Nanobody substitutions at the surface of PqqD

Our target is coenzyme PQQ synthesis protein D (PqqD) from Pleurocapsales.

Target sequence: MLQQVLVSYQVSSEQLHSEVGSEAVILDLKSGVYFGLNETGNQIWQWLQEPKTESEIIDLVLAEYDVTPEQGAIDVKNLLQEMLEAGIIEIAK

Starting nanobody, numbered sequentially along the chain: EVQLVESGGGVVQPGGSLRLSCVASRIVIRFIDMAWYRQTPGNQRDWLATISSGGSAKYADSVKGRFTVSRDNAKNTVYLQMNSLRPEDTALYYCRDELIGYWGQGTLVTVSS

Co-folded model of the target and the binder:
Amino acid sequence: MLQQVLVSYQVSSEQLHSEVGSEAVILDLKSGVYFGLNETGNQIWQWLQEPKTESEIIDLVLAEYDVTPEQGAIDVKNLLQEMLEAGIIEIAK
Amino acid sequence: EVQLVESGGGVVQPGGSLRLSCVASRIVIRFIDMAWYRQTPGNQRDWLATISSGGSAKYADSVKGRFTVSRDNAKNTVYLQMNSLRPEDTALYYCRDELIGYWGQGTLVTVSS
């Protein structure tokens, strides 16, 4: 609970972003590896140009997409963890 | 450079089974839809199956019920389980990333009577 309130996310440094329709491809310059993002993932990646907490991302998703608050929170939590594990976002200071 | 490498092709009798693998390098497929196609000489590549990033699958009518697509994101790999194989399934099988559009080099499946 307390740790989650303190955690903000942001996009990782040294990446190139290219849109393919509403989706995106990220090239991580450190590893030379490509990451694909679907439409929602691309939108969240773009919002994370500035540090944001999980709660702030959930609020943005609920405002932009037609999902229930419960499902939106689950989807965002899972997606942020997947993006963090892939290294395309990081925990901000 | 991105590479998709198919394997698991071979010669099998009608009614037999094969499992194809597609290992991706230099592209993380976790968030990408992946697909399988096949091609016989003189013809276009025919779509067979798509597996979404979330694990949902769709199939062409010609393979529905016989083929199963799956993925293992930890291994950056997609699979095609082919059962009840028929001589008309003889083809070069390709995987494809459905975002950027890279193709593998293909793996040959021969179903001989």

Every structure and outcome here comes from prediction, and none from measurement.

Candidate 1. We begin in the binder's CDR1 with I27M, replacing an isoleucine that rests against the target's Tyr34. In simulations of the complex, the variant binds less favorably than its parent, the best design so far. It has no reliable placement on the target, so we can only suspect that the site prefers a branched side chain to a flexible one. We keep Ile27.

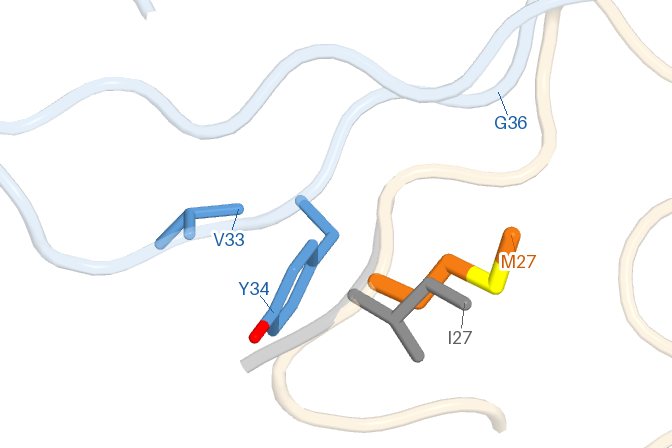
I27M, with the old side chain in gray, the new one in orange, and target residues Val33, Tyr34 and Gly36 in blue. In every panel, a dashed line is a polar contact in that particular model; the discussion ignores those that don't recur across predictions.

Candidate 2. In CDR2, S53G removes a serine side chain that only grazes the target's Asn38. The predicted effect on binding is about neutral. Glycine makes no lasting contact, which suggests that the serine contributes little, and the parent stays as it is.

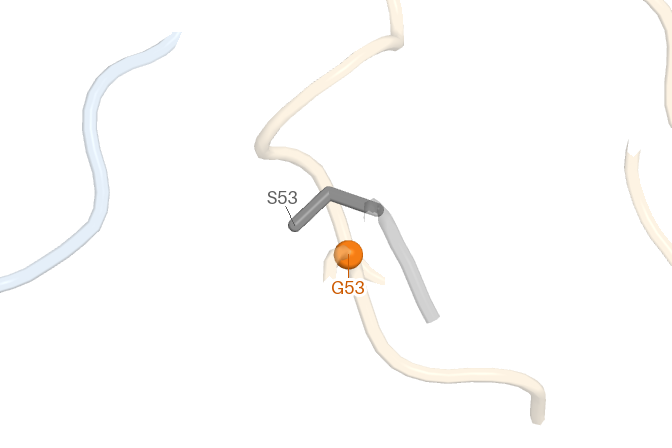
S53G, with no target residue near enough to be drawn.

Candidate 3. F31I changes a CDR1 phenylalanine that lies against the target's Leu37 and Leu79. The computed verdict is that it destabilizes binding. No dependable bound structure emerges, but since isoleucine is also hydrophobic, the ring's size and flat shape probably matter. Phe31 stays.

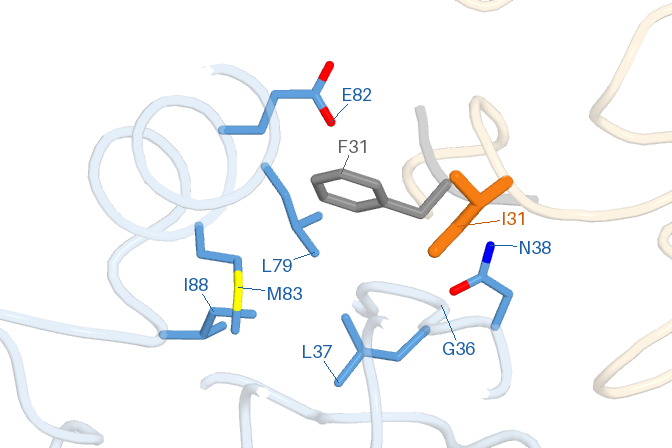
F31I among target residues including Leu37, Leu79, Met83 and Ile88.

Candidate 4. Moving to CDR3, L99H replaces a leucine in contact with the target's Val20 and Val25. After this substitution, the binder is expected to lose affinity relative to the parent. Its position on the target is uncertain, though a polar ring would plausibly be a poor partner for two valines. We leave it behind.

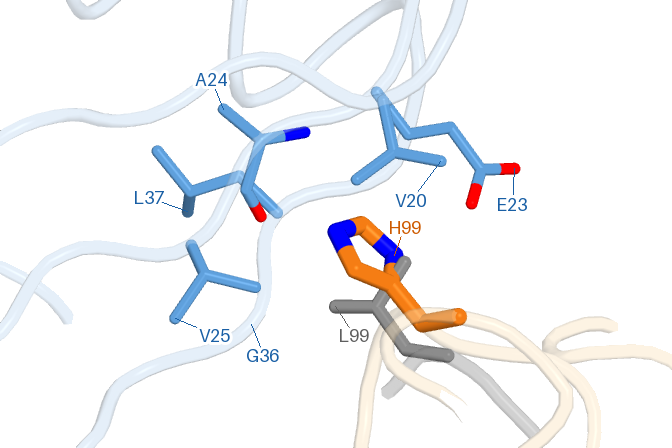
L99H beside target residues including Val20, Glu23, Ala24 and Val25.

Candidate 5. R26W alters a CDR1 arginine that hydrogen-bonds to the backbone of the target's Ser31 and pairs, backbone to backbone, with its Tyr34. Set against the parent, the variant is predicted to be a weaker binder. The complex cannot be modelled with confidence. Tryptophan may be unable to replace arginine's polar interactions, and we retain Arg26.

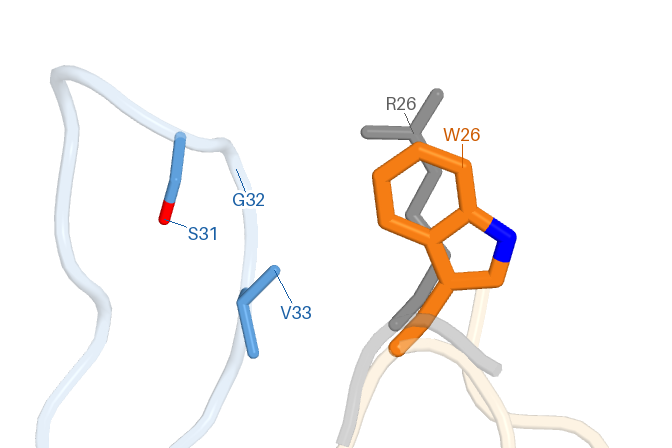
R26W near the target's Ser31, Gly32 and Val33.

Candidate 6. R26V puts a small, branched side chain in place of that same arginine, with its bonds to the target's Ser31 and Tyr34. Relative to the parent, predicted binding deteriorates. Again there is no trustworthy structure. With small and large replacements both falling short, bulk alone is an unlikely explanation, and the arginine remains.

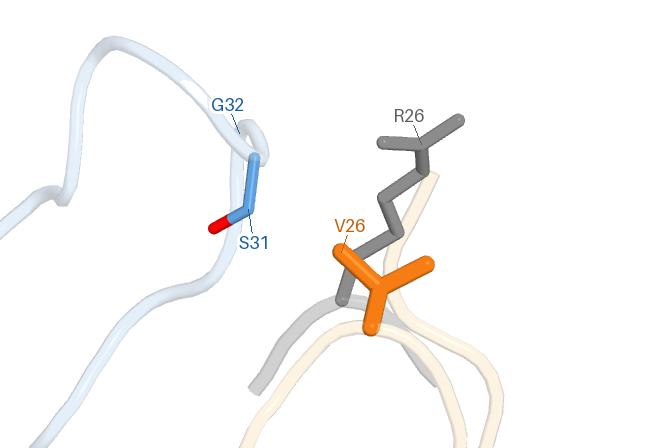
R26V near the target's Ser31 and Gly32.

Candidate 7. R30S shortens another CDR1 arginine, which leans on Glu82 in a target helix. In the modelled complex, this variant binds more favorably than the parent. Ser30 hydrogen-bonds to Glu82, and backbone hydrogen bonds appear from binder Val28 to target Gly36 and from binder Phe31 to target Asn38, although Phe31 loses contact with the target's Leu37. The gain may come from the loop settling along the target's strand. We carry R30S forward.

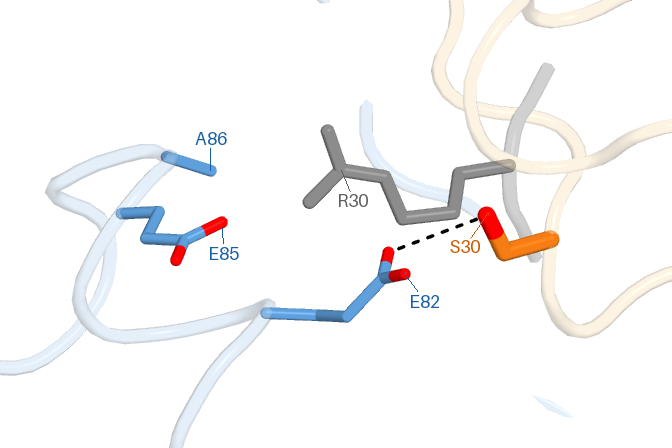
R30S with the target's Glu82, Glu85 and Ala86.

Candidate 8. Here I32L in CDR1, S53D in CDR2 and E98D in CDR3 come together. In the parent, Ile32 sits against the target's Gly36, Ser53 brushes its Asn38, and Glu98 has no regular partner. The predicted binding outlook is strongly positive. Leu32 reaches both Gly36 and Leu37 of the target, Asp53 hydrogen-bonds to Asn38, and Asp98 remains unengaged. Elsewhere, binder Ile27 gains target Phe35, and Phe31 gains target Leu37 and Met83. Ser30 loses its bond to Glu82, while binder Leu99 and Ile100 let go of target Glu23 and Val25, respectively. Closer CDR1 packing and the new hydrogen bond plausibly outweigh the losses, but we cannot credit any single substitution. All three enter the parent.

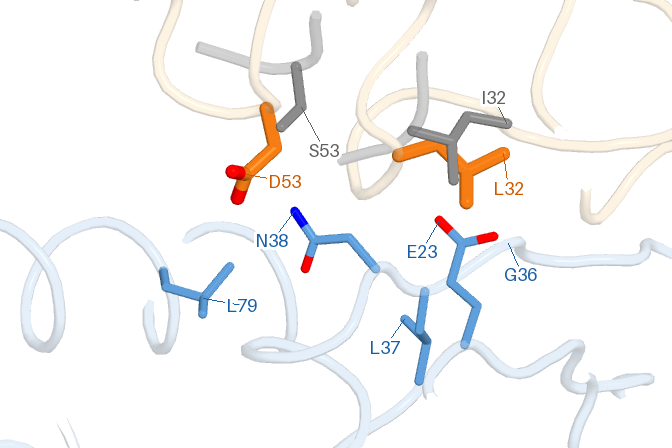
I32L and S53D with target residues including Gly36, Leu37 and Asn38.

Candidate 9. S30K restores a positive charge where the parent's serine now has no persistent target contact. The computed verdict is neutral for binding. Lys30 lies against the target's Glu82 and forms a salt bridge with it, and binder Leu99 gains a backbone hydrogen bond to target Glu23. The cost of desolvating and ordering a lysine may cancel these gains. We stay with Ser30.

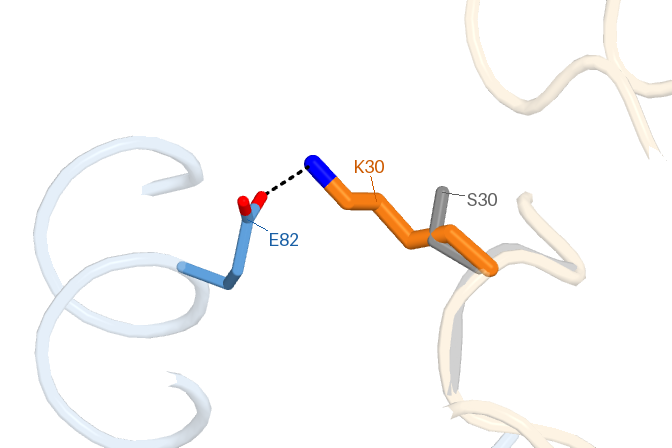
S30K beside the target's Glu82.

Candidate 10. R26K keeps the charge at a CDR1 position that, in this parent, only skims the target's Tyr34. We expect a loss in affinity relative to the parent. Lysine skims Tyr34 too, so the contacts do not explain the result. Positive charge alone seems insufficient, and Arg26 stays.

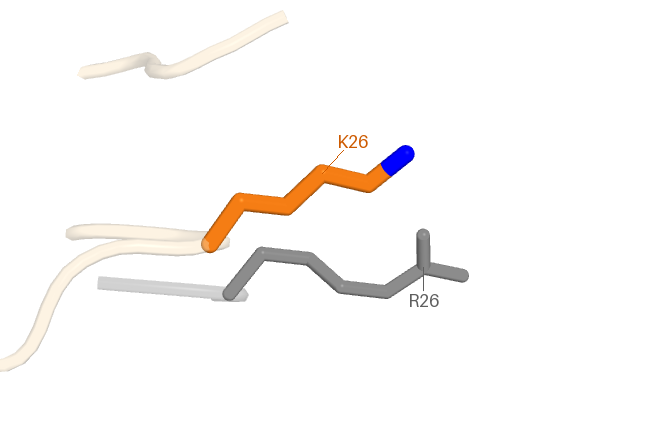
R26K, with no target residue within drawing distance.

Candidate 11. L99V trims the CDR3 leucine, which now touches the target's Val20, Ala24, Val25 and Gly36. Set against the parent, the variant is a stronger binder in the prediction. Val99 rests on the target's Glu23 and Ala24, so the gain comes with a narrower set of contacts. Recalling the histidine, we might infer that a compact, nonpolar side chain fits most easily here. L99V joins the parent.

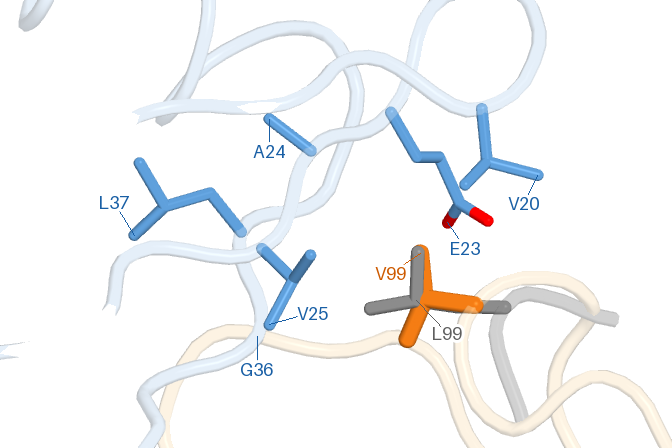
L99V with target residues including Val20, Glu23, Ala24 and Val25.

Candidate 12. Now we combine R26N and L32M in CDR1 with D97M in CDR3. Arg26 shares a backbone hydrogen bond with target Tyr34, Leu32 covers target Gly36 and Leu37, and Asp97 lies near the similarly charged target Glu23. Modelled binding deteriorates relative to the parent. Asn26 scarcely reaches Tyr34, Met32 keeps the leucine's partners, and Met97 finds none. One unfavorable charge pairing disappears, but binder Asp33 now approaches Glu23. Losing Arg26 is a reasonable suspect given the earlier candidates, though it is not isolated here. We adopt none of the three.

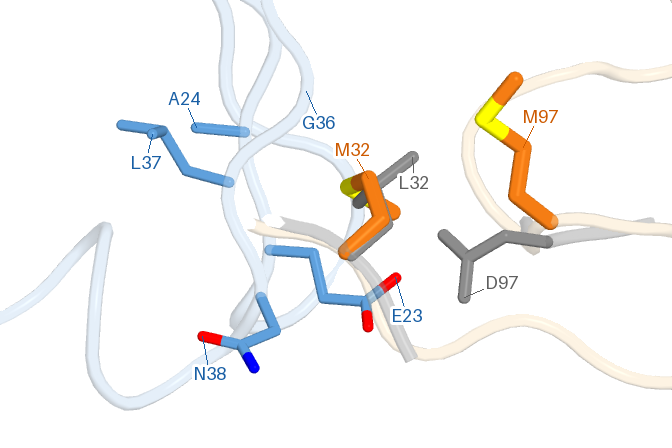
L32M and D97M with target residues including Glu23, Gly36 and Leu37.

Candidate 13. F31V substitutes valine for a CDR1 ring now surrounded by the target's Leu37, Leu79, Glu82, Met83, Ala86 and Ile88, with a backbone hydrogen bond to Asn38 alongside. In simulation, the variant binds far less favorably than the parent. No convincing bound arrangement is found. Valine is probably too small to fill this space between strand and helix, in keeping with the isoleucine result. We keep Phe31.

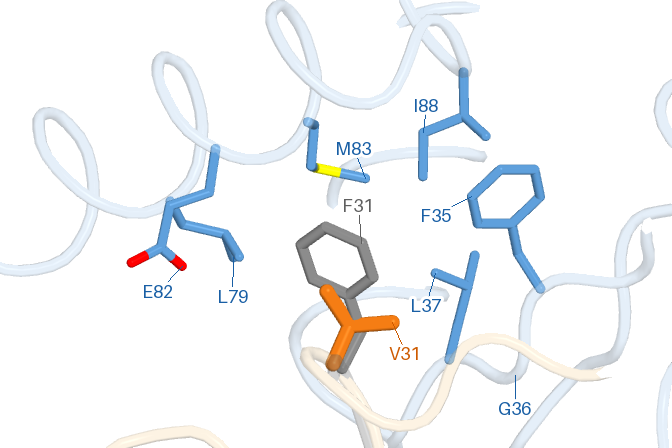
F31V laid onto the parent's pose, amid target residues including Leu37, Leu79, Met83 and Ile88.

Candidate 14. I27W brings a large aromatic side chain to CDR1, where isoleucine contacts the target's Tyr34 and Phe35. The predicted outlook for binding is strongly negative. Trp27 keeps both partners and adds target Val25 and Gly36, but binder Asp33 loses its packing against target Asn38, and Asp97 is no longer near target Glu23. The bulky ring may shift the binder at a cost that its extra contacts cannot repay. The parent stands.

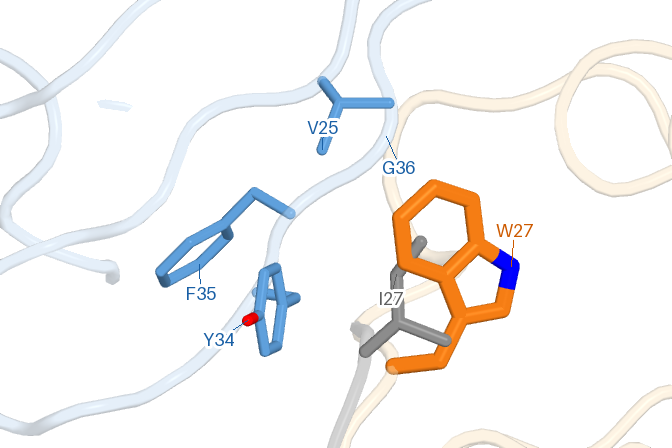
I27W against the target's Val25, Tyr34, Phe35 and Gly36.

Candidate 15. I27K places a charge at the same position, next to the target's Tyr34 and Phe35. The computed verdict is that it greatly destabilizes binding. We have no reliable structure, but burying a charge there would probably be costly. Methionine, tryptophan and lysine together suggest a need for isoleucine's compact hydrophobic shape, so we retain it.

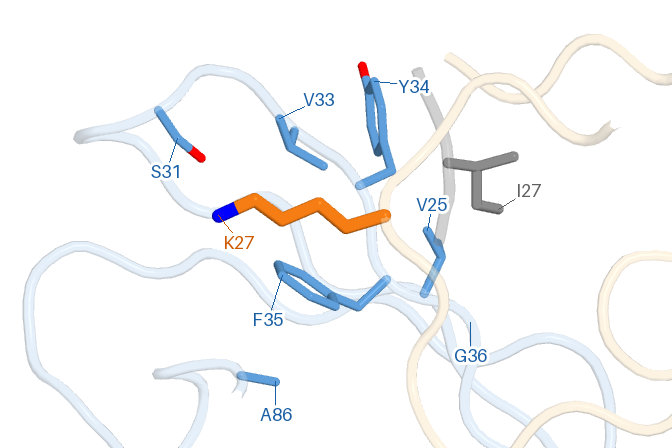
I27K laid onto the parent's pose, near target residues including Val25, Tyr34 and Phe35.

Candidate 16. This one combines F31H and L32W in CDR1 with D98I in CDR3. Phe31 occupies its largely hydrophobic pocket, Leu32 lies over target Gly36 and Leu37, and Asp98 is close to the negative charge of target Glu23. The binder is expected to show a large loss in affinity relative to the parent. His31 keeps the backbone bond to Asn38, touches target Phe35, Leu79 and Glu82, and hydrogen-bonds to Glu82, but gives up Leu37, Met83, Ala86 and Ile88. Trp32 adds target Val25, and Ile98 has no stable partner. Binder Ser30 regains its Glu82 bond, Ile27 loses Phe35, and Asp33 replaces Asp97 near Glu23. A poorly filled pocket would fit the other Phe31 results, although the effects cannot be separated. Nothing is carried forward.

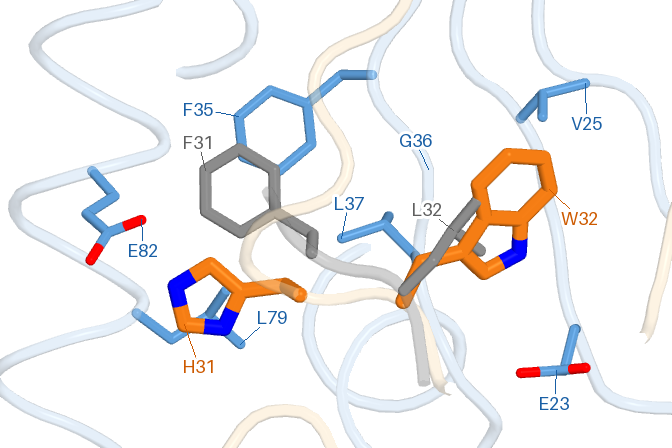
F31H and L32W with target residues including Val25, Phe35, Leu37, Leu79 and Glu82.

Candidate 17. V28I in CDR1 accompanies D98W and V99M in CDR3. Val28 pairs with the backbone of target Tyr34 and Gly36 and touches Phe35, Asp98 sits near target Glu23, and Val99 rests on Glu23 and Ala24. Set against the parent, this variant is predicted to be a much weaker binder. Ile28 keeps the valine's interactions and adds target Val33, Met99 adds target Val20 and Val25, and Trp98 makes no consistent contact. Binder Ile27 loses Phe35. The larger side chains may disturb the fit, but the contacts do not explain so large a drop, and we keep the parent.

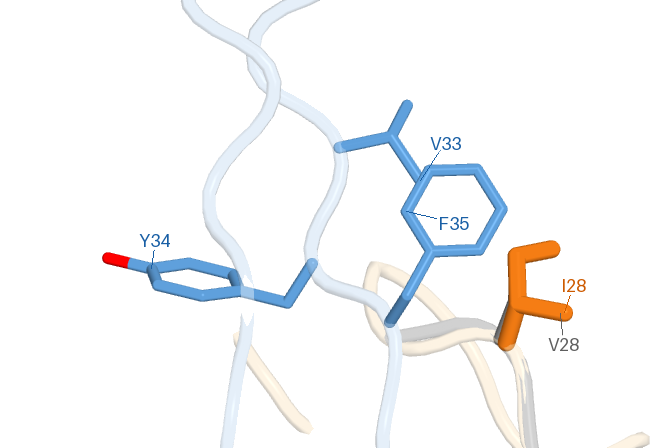
V28I beside the target's Val33, Tyr34 and Phe35.

The best design overall is candidate 11, which carries R30S, I32L, S53D, E98D and L99V. It is predicted to bind far better than the starting nanobody, and its interface is modelled with confidence.

Final sequence: EVQLVESGGGVVQPGGSLRLSCVASRIVISFLDMAWYRQTPGNQRDWLATISDGGSAKYADSVKGRFTVSRDNAKNTVYLQMNSLRPEDTALYYCRDDVIGYWGQGTLVTVSS

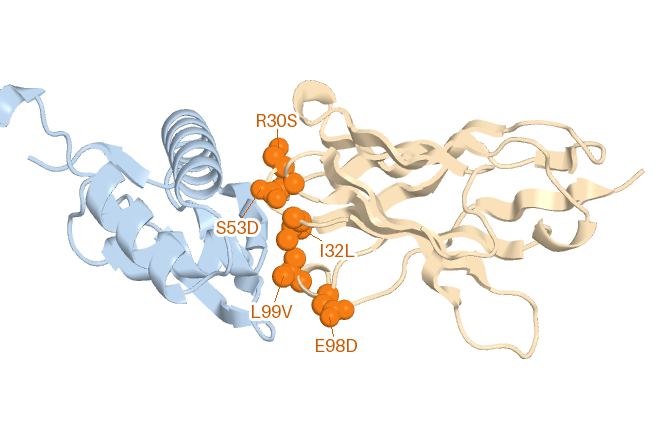
The whole final complex, with the target in pale blue, the binder in pale orange, and side chains that differ from the start as orange spheres.

So what does this target want? The predictions favor a CDR1 that runs along the target strand from Tyr34 to Asn38, held by backbone hydrogen bonds from binder positions 26, 28 and 31. They favor phenylalanine at 31 to fill the pocket between strand and helix, isoleucine at 27 against the target's Tyr34 and Phe35, and arginine at 26, for reasons the contacts leave unclear. In CDR3, they prefer a small, nonpolar valine at 99. Valine at 28, leucine at 32 and an aspartate at 53 that bonds to target Asn38 also belong to the favored design, though their support comes from combined substitutions. At 30, serine does better than arginine, and lysine does about as well as serine.

The predictions argue against smaller side chains at binder position 31, flexible, bulky or charged ones at 27, histidine at 99, and replacing Arg26 even with lysine. They also discourage adding bulk merely to touch more of the target, since the fit of the whole loop appears to matter more.